# Nanobody mutations against a RimM N-terminal domain-containing protein

The target was the RimM N-terminal domain-containing protein from a Gemmatimonadota bacterium.

Target sequence, possibly a single domain: MAREGRDADRYGALAPQEGRRTRQINASARDARRVVGRLRKPHGQHGEVAVFPLVEKPGTVFVPKARLYVLDEDRKVVAGPLVIARRRSYHREWLLGFEGVTSREAVEAWRDQLVAVDE

Starting nanobody, numbered sequentially rather than by an antibody scheme: QVQLVESGGALVQPGGSLRLSCAASGFTVIDYRVSWYRQAPGKEREWVAAISRRRGTPSYEDSVKGRFTISRDDARNTVYLQMNSLKPEDTAVYYCARFQGVNDPGALYWGQGTQVTVSS

The two are predicted to dock like this:
């Protein structure tokens, strides 16, 4: 139920005349951050967090040593870089752990925010 | 100095409602994401809801969606949690919290908490 509203409609459907598809042809590729997922709830006690992927091939993005940035809804960086130390897929999400991030409460503070890579 | 003070906790019957307040000082609430957490006896503290900086977009833990509403009064520098259709499992100490800074991810300022008890 909630999934229908999250995958396609909200993140891919910005203002109609400025939708992501239209902006794709105008965007600078190198310095723009690409949103790759949404932080969900923590997993375990050691700072792992479930991330719902917003890209087609998340296994090529959620890799060890990849650098992720936590963004608010205005795309401002509010945490990061977070360096992936551990990763595994789990159903339709990915469980990620980050270097230096060891507490459950830390990762809950990012809940529902976006993660992005530099590209 | 950053301070968060929760209030409004009470004993209520199942199905009842309460509004909690988180009065902030030492910072402006619109400049930070502010969250509510709760901790029931013998359980870990869990995230409940958050309101984004500036825009004030709410987010909620699944078990409270549709029953709880987070909001903010910028003029009073206060964040609220309206809790409706309360259940015994909502019994907990409720805390508001804010990030300390970008360079210290996950470090939080906490309030002292306010007790909510839902019981017949």
């Amino acid at each position: 139920m909630a999934r229908e509203g999250r995958d396609a409609d909200r993140y891919g459907a910005l203002a109609p005349q400025e939708g992501r598809r239209t902006r794709q042809i105008n965007a600078s590729a190198r310095d723009a951050r690409r949103v790759v997922g949404r932080l969900r709830k923590p997993h375990g006690q050691h700072g792992e967090v479930a991330v719902f992927p917003l890209v087609e091939k998340p296994g090529t993005v959620f890799v060890p040593k990849a650098r992720l940035y936590v963004l608010d809804e205005d795309r401002k960086v509010v945490a990061g870089p977070l360096v992936i130390a551990r990763r595994r897929s789990y159903h339709r999400e990915w469980l990620l752990g980050f270097e230096g991030v060891t507490s459950r409460e830390a990762v809950e503070a990012w809940r529902d925010q976006l993660v992005a890579v530099d590209e | 100095q950053v301070q968060l003070v929760e209030s409004g906790g009470a004993l209520v019957q199942p199905g009842g409602s309460l509004r909690l307040s988180c009065a902030a000082s030492g910072f402006t609430v619109i400049d930070y994401r502010v969250s509510w957490y709760r901790q029931a006896p013998g359980k870990e503290r869990e995230w409940v809801a958050a309101i984004s900086r500036r825009r004030g977009t709410p987010s909620y833990e699944d078990s409270v969606k549709g029953r709880f509403t987070i909001s903010r009064d910028d003029a009073r520098n206060t964040v609220y949690l309206q809790m409706n259709s309360l259940k015994p499992e909502d019994t907990a100490v409720y805390y508001c919290a804010r990030f300390q800074g970008v360079n210290d991810p996950g470090a939080l300022y906490w309030g002292q908490g306010t007790q909510v008890t839902v019981s017949s």

All structures and binding effects here were computed, and only experiments could confirm them.

## 1. Thr57→Tyr

The CDR2 mutation Thr57→Tyr came out behind the starting design in the prediction. Thr57 had hydrogen-bonded to target Glu73, whereas the variant could not be placed reliably. Tyrosine probably held its hydroxyl too far out to replace that bond.

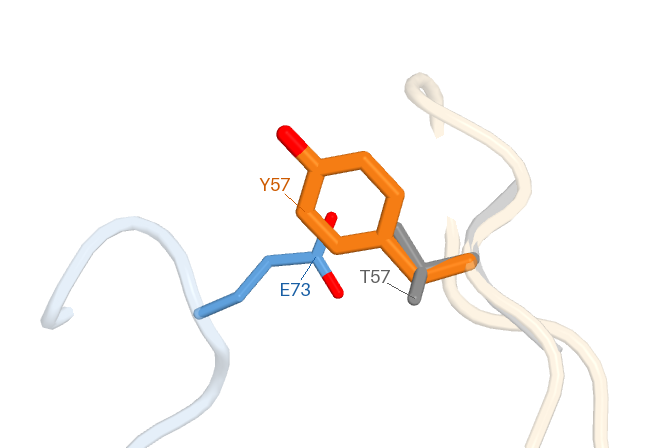
Thr57→Tyr overlaid on the parent's pose near target Glu73, with the old side chain gray, the new one orange and the target blue. The close-ups each come from a single predicted structure, whose polar contacts are dashed; the text counts only contacts that most of the models share.

## 2. Ser59→Asp

Ser59→Asp, also in CDR2, was predicted to destabilize the complex severely. Ser59 had rested against target Asp112. The variant's binding mode was uncertain, but repulsion between neighboring carboxylates was a likely cause.

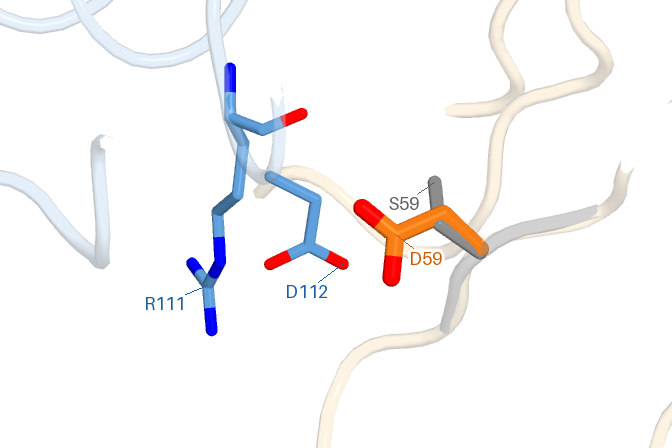
Ser59→Asp overlaid on the parent's pose, with target Arg111 and Asp112.

## 3. Arg33→Tyr

With Arg33→Tyr in CDR1, the nanobody was expected to be a much weaker binder. Arg33 had hydrogen-bonded to the target's Arg111 backbone and to Gln113. No dependable pose emerged for the variant, suggesting that a rigid ring could not replace a long, flexible donor.

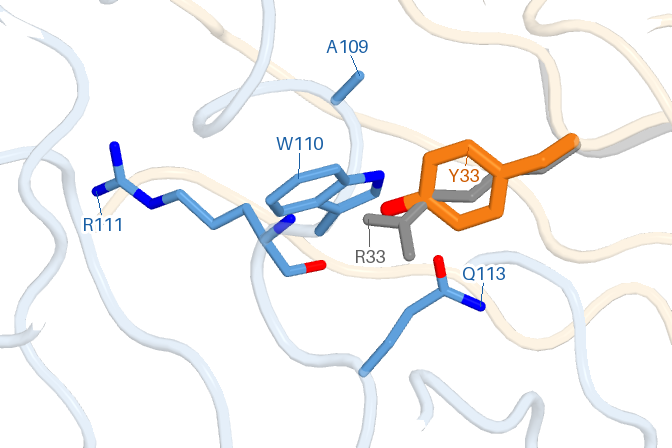
Arg33→Tyr on the parent's pose, with target Ala109, Trp110, Arg111 and Gln113.

## 4. Arg53→Ser

The prediction put Arg53→Ser, in CDR2, behind the parent. Arg53 had formed a salt bridge with target Asp72 while lying against the like-charged target Lys76. The variant's placement was unresolved, but losing the bridge apparently outweighed any relief from repulsion.

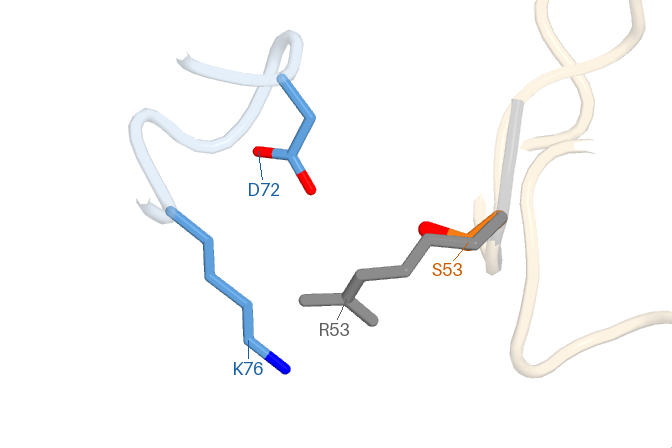
Arg53→Ser on the parent's pose, with target Asp72 and Lys76.

## 5. Arg55→Asn

Arg55→Asn in CDR2 was predicted to destabilize the complex greatly, so the starting design remained the parent. Arg55 had made salt bridges with Glu73 and Asp74 in an acidic target loop. The variant had no trustworthy pose, and asparagine presumably lacked both the charge and the reach for this loop.

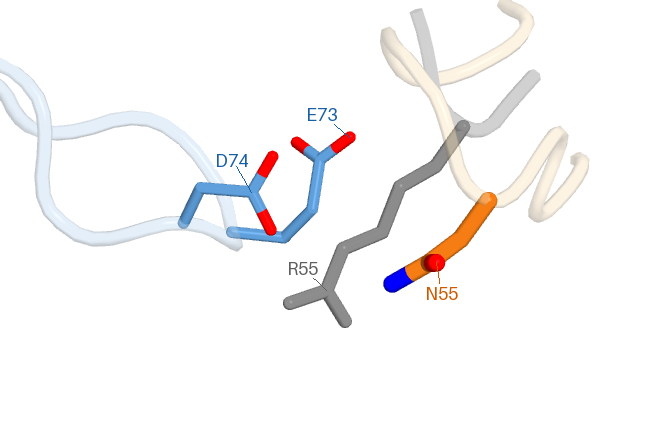
Arg55→Asn with target Glu73 and Asp74.

## 6. Asp104→Val

Asp104→Val in CDR3 came out ahead in the prediction and became the parent. Neither side chain touched the target consistently. Elsewhere, binder Val102 gained packing against target Val77, while binder Arg33 lost its hydrogen bond to target Gln113 and binder Arg55 its packing against target Asp74. Removing a charge may have helped CDR3 settle beside a nonpolar surface, though the contacts gave no clear explanation.

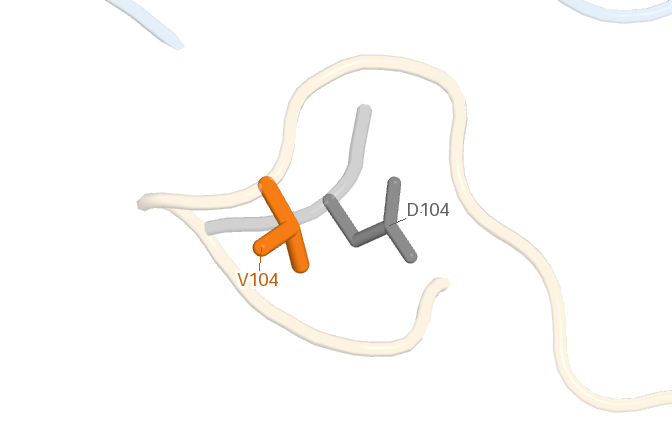
Asp104→Val, with no target residue near enough to draw.

## 7. Val102→His

The CDR3 variant Val102→His was expected to be a weaker binder than its parent. Valine had lain along target Val77, Val78 and Ala79, and histidine kept only the Val78 contact. A larger, more polar ring seemed a poor match for this aliphatic stretch.

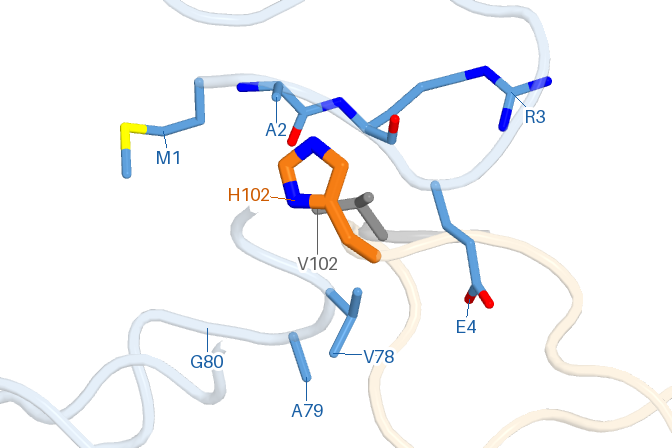
Val102→His with the parent overlaid on the new pose, showing target Met1 through Glu4, Val78, Ala79 and Gly80.

## 8. Arg33→Lys

Arg33→Lys in CDR1 came out about level in the prediction and was not kept. In this parent, arginine had hydrogen-bonded to the target backbone at Ala109 and Arg111. Lysine retained the Ala109 bond and made one to target Gln113.

The pose shifted, bringing gains such as a backbone hydrogen bond between binder Val102 and target Gly80, and losses such as the salt bridge from binder Arg55 to target Glu73. These changes may have roughly cancelled.

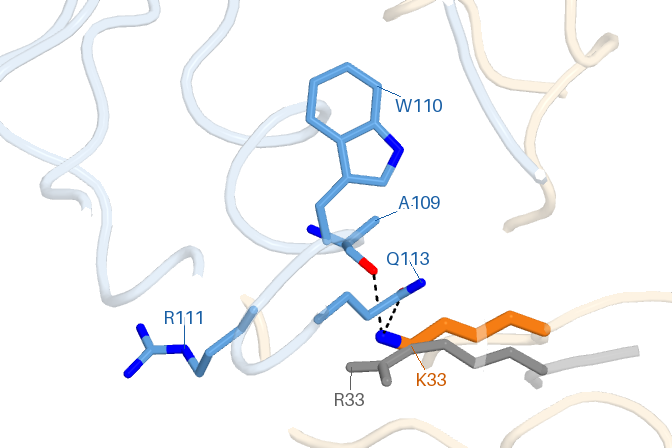
Arg33→Lys with target Ala109, Trp110, Arg111 and Gln113.

## 9. Leu108→Phe

Leu108→Phe in CDR3 fell far behind in the prediction. Leucine had only grazed target Ala109, and the variant could not be positioned with confidence. So slight a contact did not explain the drop, although the ring may have crowded the target helix or disturbed CDR3.

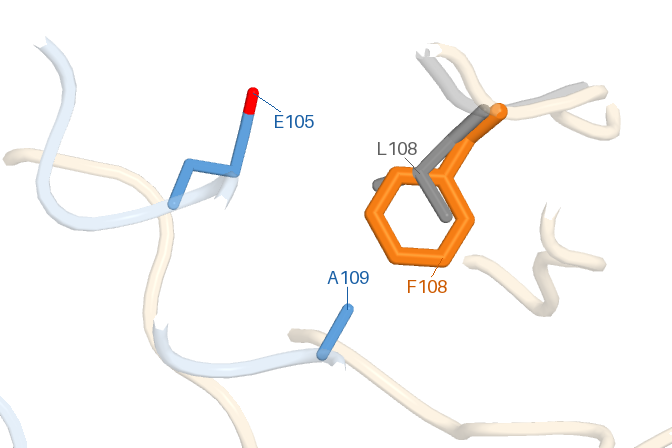
Leu108→Phe on the parent's pose, with target Glu105 and Ala109.

## 10. Phe99→Pro

Phe99→Pro, near the start of CDR3, was predicted to stabilize the complex and was carried forward. Phenylalanine had leaned on target Ala109 and Trp110, while proline made no lasting contact. However, binder Val102 gained a backbone-to-backbone hydrogen bond with target Gly80. Proline restricts backbone rotation, so the benefit plausibly came from loop shape.

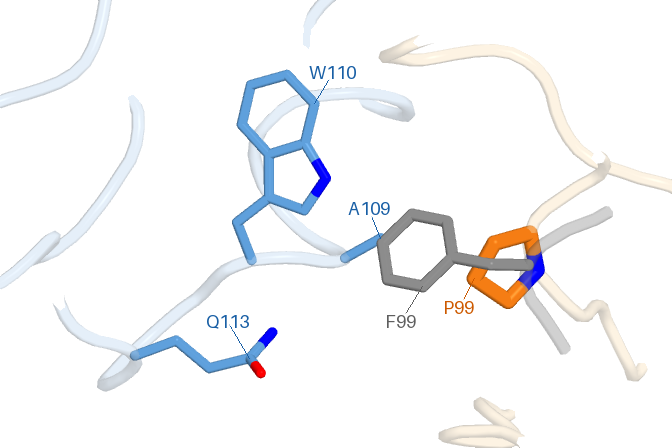
Phe99→Pro with target Ala109, Trp110 and Gln113.

## 11. Gln100→Phe

At the next CDR3 position, Gln100→Phe was expected to give a much weaker binder. Gln100 had no persistent partner on the target, and the variant yielded no reliable pose, so the contacts left this result unexplained.

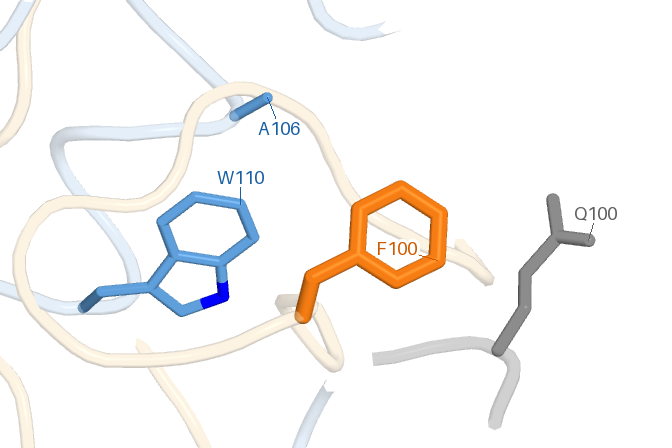
Gln100→Phe on the parent's pose, with target Ala106 and Trp110.

## 12. Asn103→Ser

Asn103→Ser in CDR3 left predicted binding essentially unchanged, and the parent was retained. Both residues merely brushed target Gly80, suggesting that neither side chain contributed much.

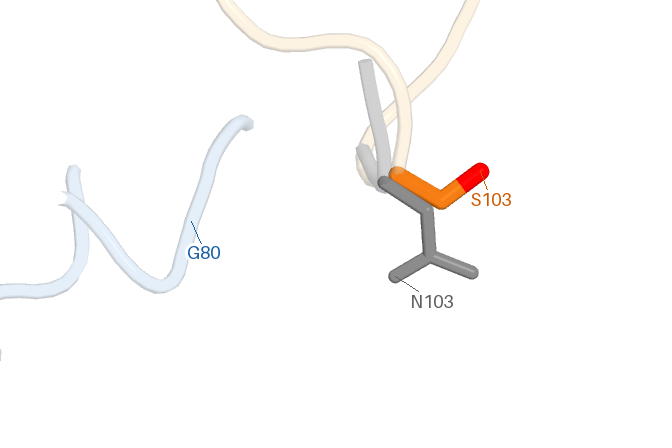
Asn103→Ser with target Gly80.

## 13. Arg33→Trp

Placing Arg33→Trp in CDR1 was predicted to destabilize the complex sharply. Arginine had bonded to the target backbone at Ala109 and Arg111 and lain against target Gln113, while the variant's pose was uncertain. With tyrosine also disfavored and lysine tolerated, this site appeared to need a slender, positively charged donor.

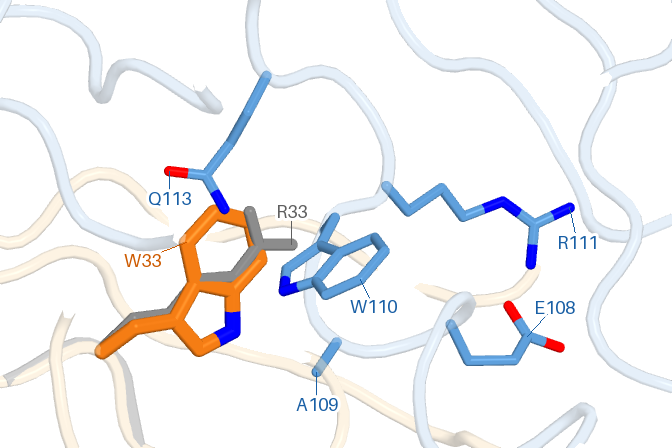
Arg33→Trp on the parent's pose, with target Glu108 through Arg111 and Gln113.

## 14. Gly106→Pro

With Gly106→Pro in CDR3, the nanobody was expected to be a stronger binder, and it became the parent. Glycine had scarcely reached target Ala106 and Trp110, whereas proline packed against both and against Ala109 in the same helix.

Binder Val104 also gained contacts with target Gly80, Leu82 and Trp110. In exchange, binder Tyr37 lost a hydrogen bond to the target's Glu105 backbone, and binder Val102 and Pro105 lost packing against target Val77 and Leu82, respectively. Proline probably both added nonpolar surface and stiffened the loop.

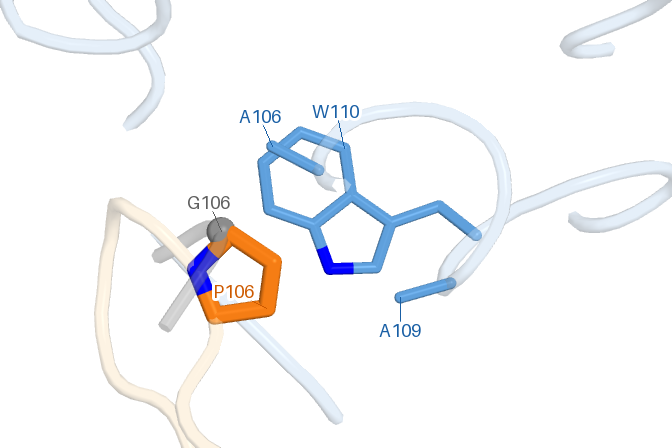
Gly106→Pro with target Ala106, Ala109 and Trp110.

## 15. Ser52→Gly

The CDR2 mutation Ser52→Gly roughly tied with the parent in the prediction and was not adopted. Serine's hydrogen bond to target Glu73 disappeared without replacement. It seemed dispensable, perhaps because binder Arg55 and Thr57 also engaged that glutamate.

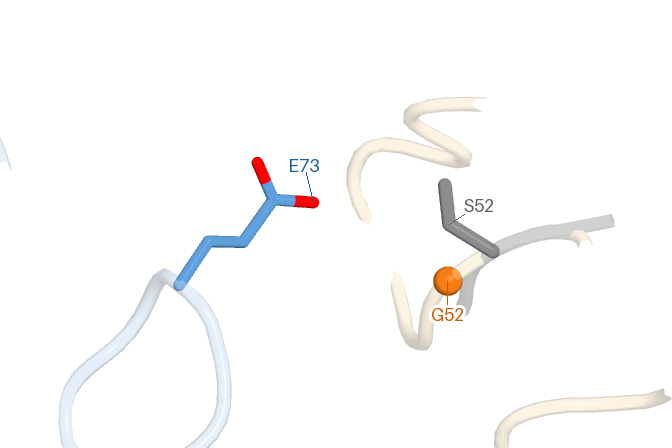
Ser52→Gly with target Glu73.

## 16. Val104→Trp

Val104→Trp in CDR3 came out far behind in the prediction. Tryptophan kept valine's contacts with target Ala79, Gly80, Leu82 and Trp110 and added target Pro81, Phe98 and Val101. Although other contacts also formed, binder Arg53 lost its salt bridge to target Asp74, and binder Val102 lost contact with target Ala79. The bulky ring may have strained the fit despite touching more of the target.

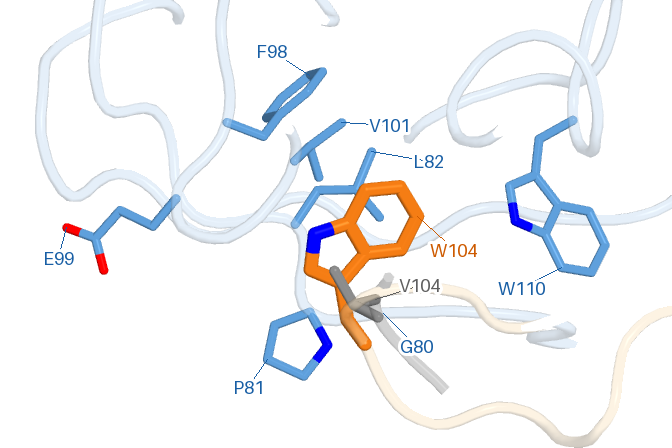
Val104→Trp with target residues including Gly80, Pro81, Leu82, Phe98, Val101 and Trp110.

## Final design and target preferences

The best design combined Phe99→Pro, Asp104→Val and Gly106→Pro. It came out far ahead of the start in the prediction, with a confidently modelled interface.

Final sequence: QVQLVESGGALVQPGGSLRLSCAASGFTVIDYRVSWYRQAPGKEREWVAAISRRRGTPSYEDSVKGRFTISRDDARNTVYLQMNSLKPEDTAVYYCARPQGVNVPPALYWGQGTQVTVSS

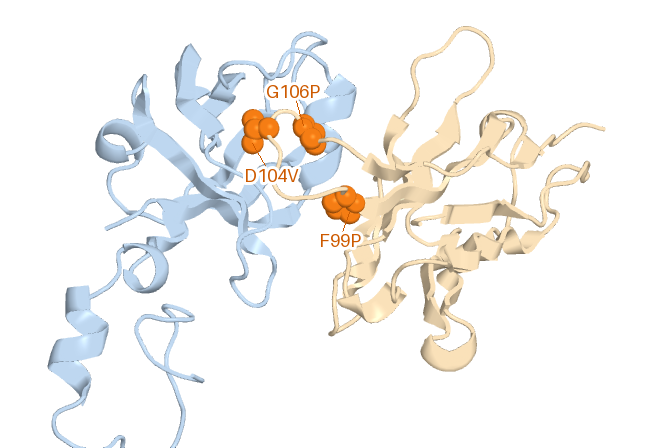
The final complex, with the target pale blue, the binder pale orange and side chains differing from the start as orange spheres.

Opposite the target's acidic Asp72–Asp74 loop, the predictions favored arginines at binder positions 53 and 55 and a small hydrogen-bonding residue at 57. Binder position 33 suited arginine or lysine, which could reach the target backbone. In the binder framework, which was not varied, Arg45 and Trp110 met target Glu105, Trp47 lay against target Glu108 and Arg111, and Asp62 paired with target Lys41.

For the target's Val78–Leu82 loop and the helix face bearing Ala106, Ala109 and Trp110, the predictions favored compact nonpolar binder residues: Val102, Val104 and Pro106, with Pro99 probably shaping CDR3. They disfavored an acid beside target Asp112, short neutral replacements for the CDR2 arginines, and every aromatic substitution tried, at binder positions 33, 57, 100, 102, 104 and 108.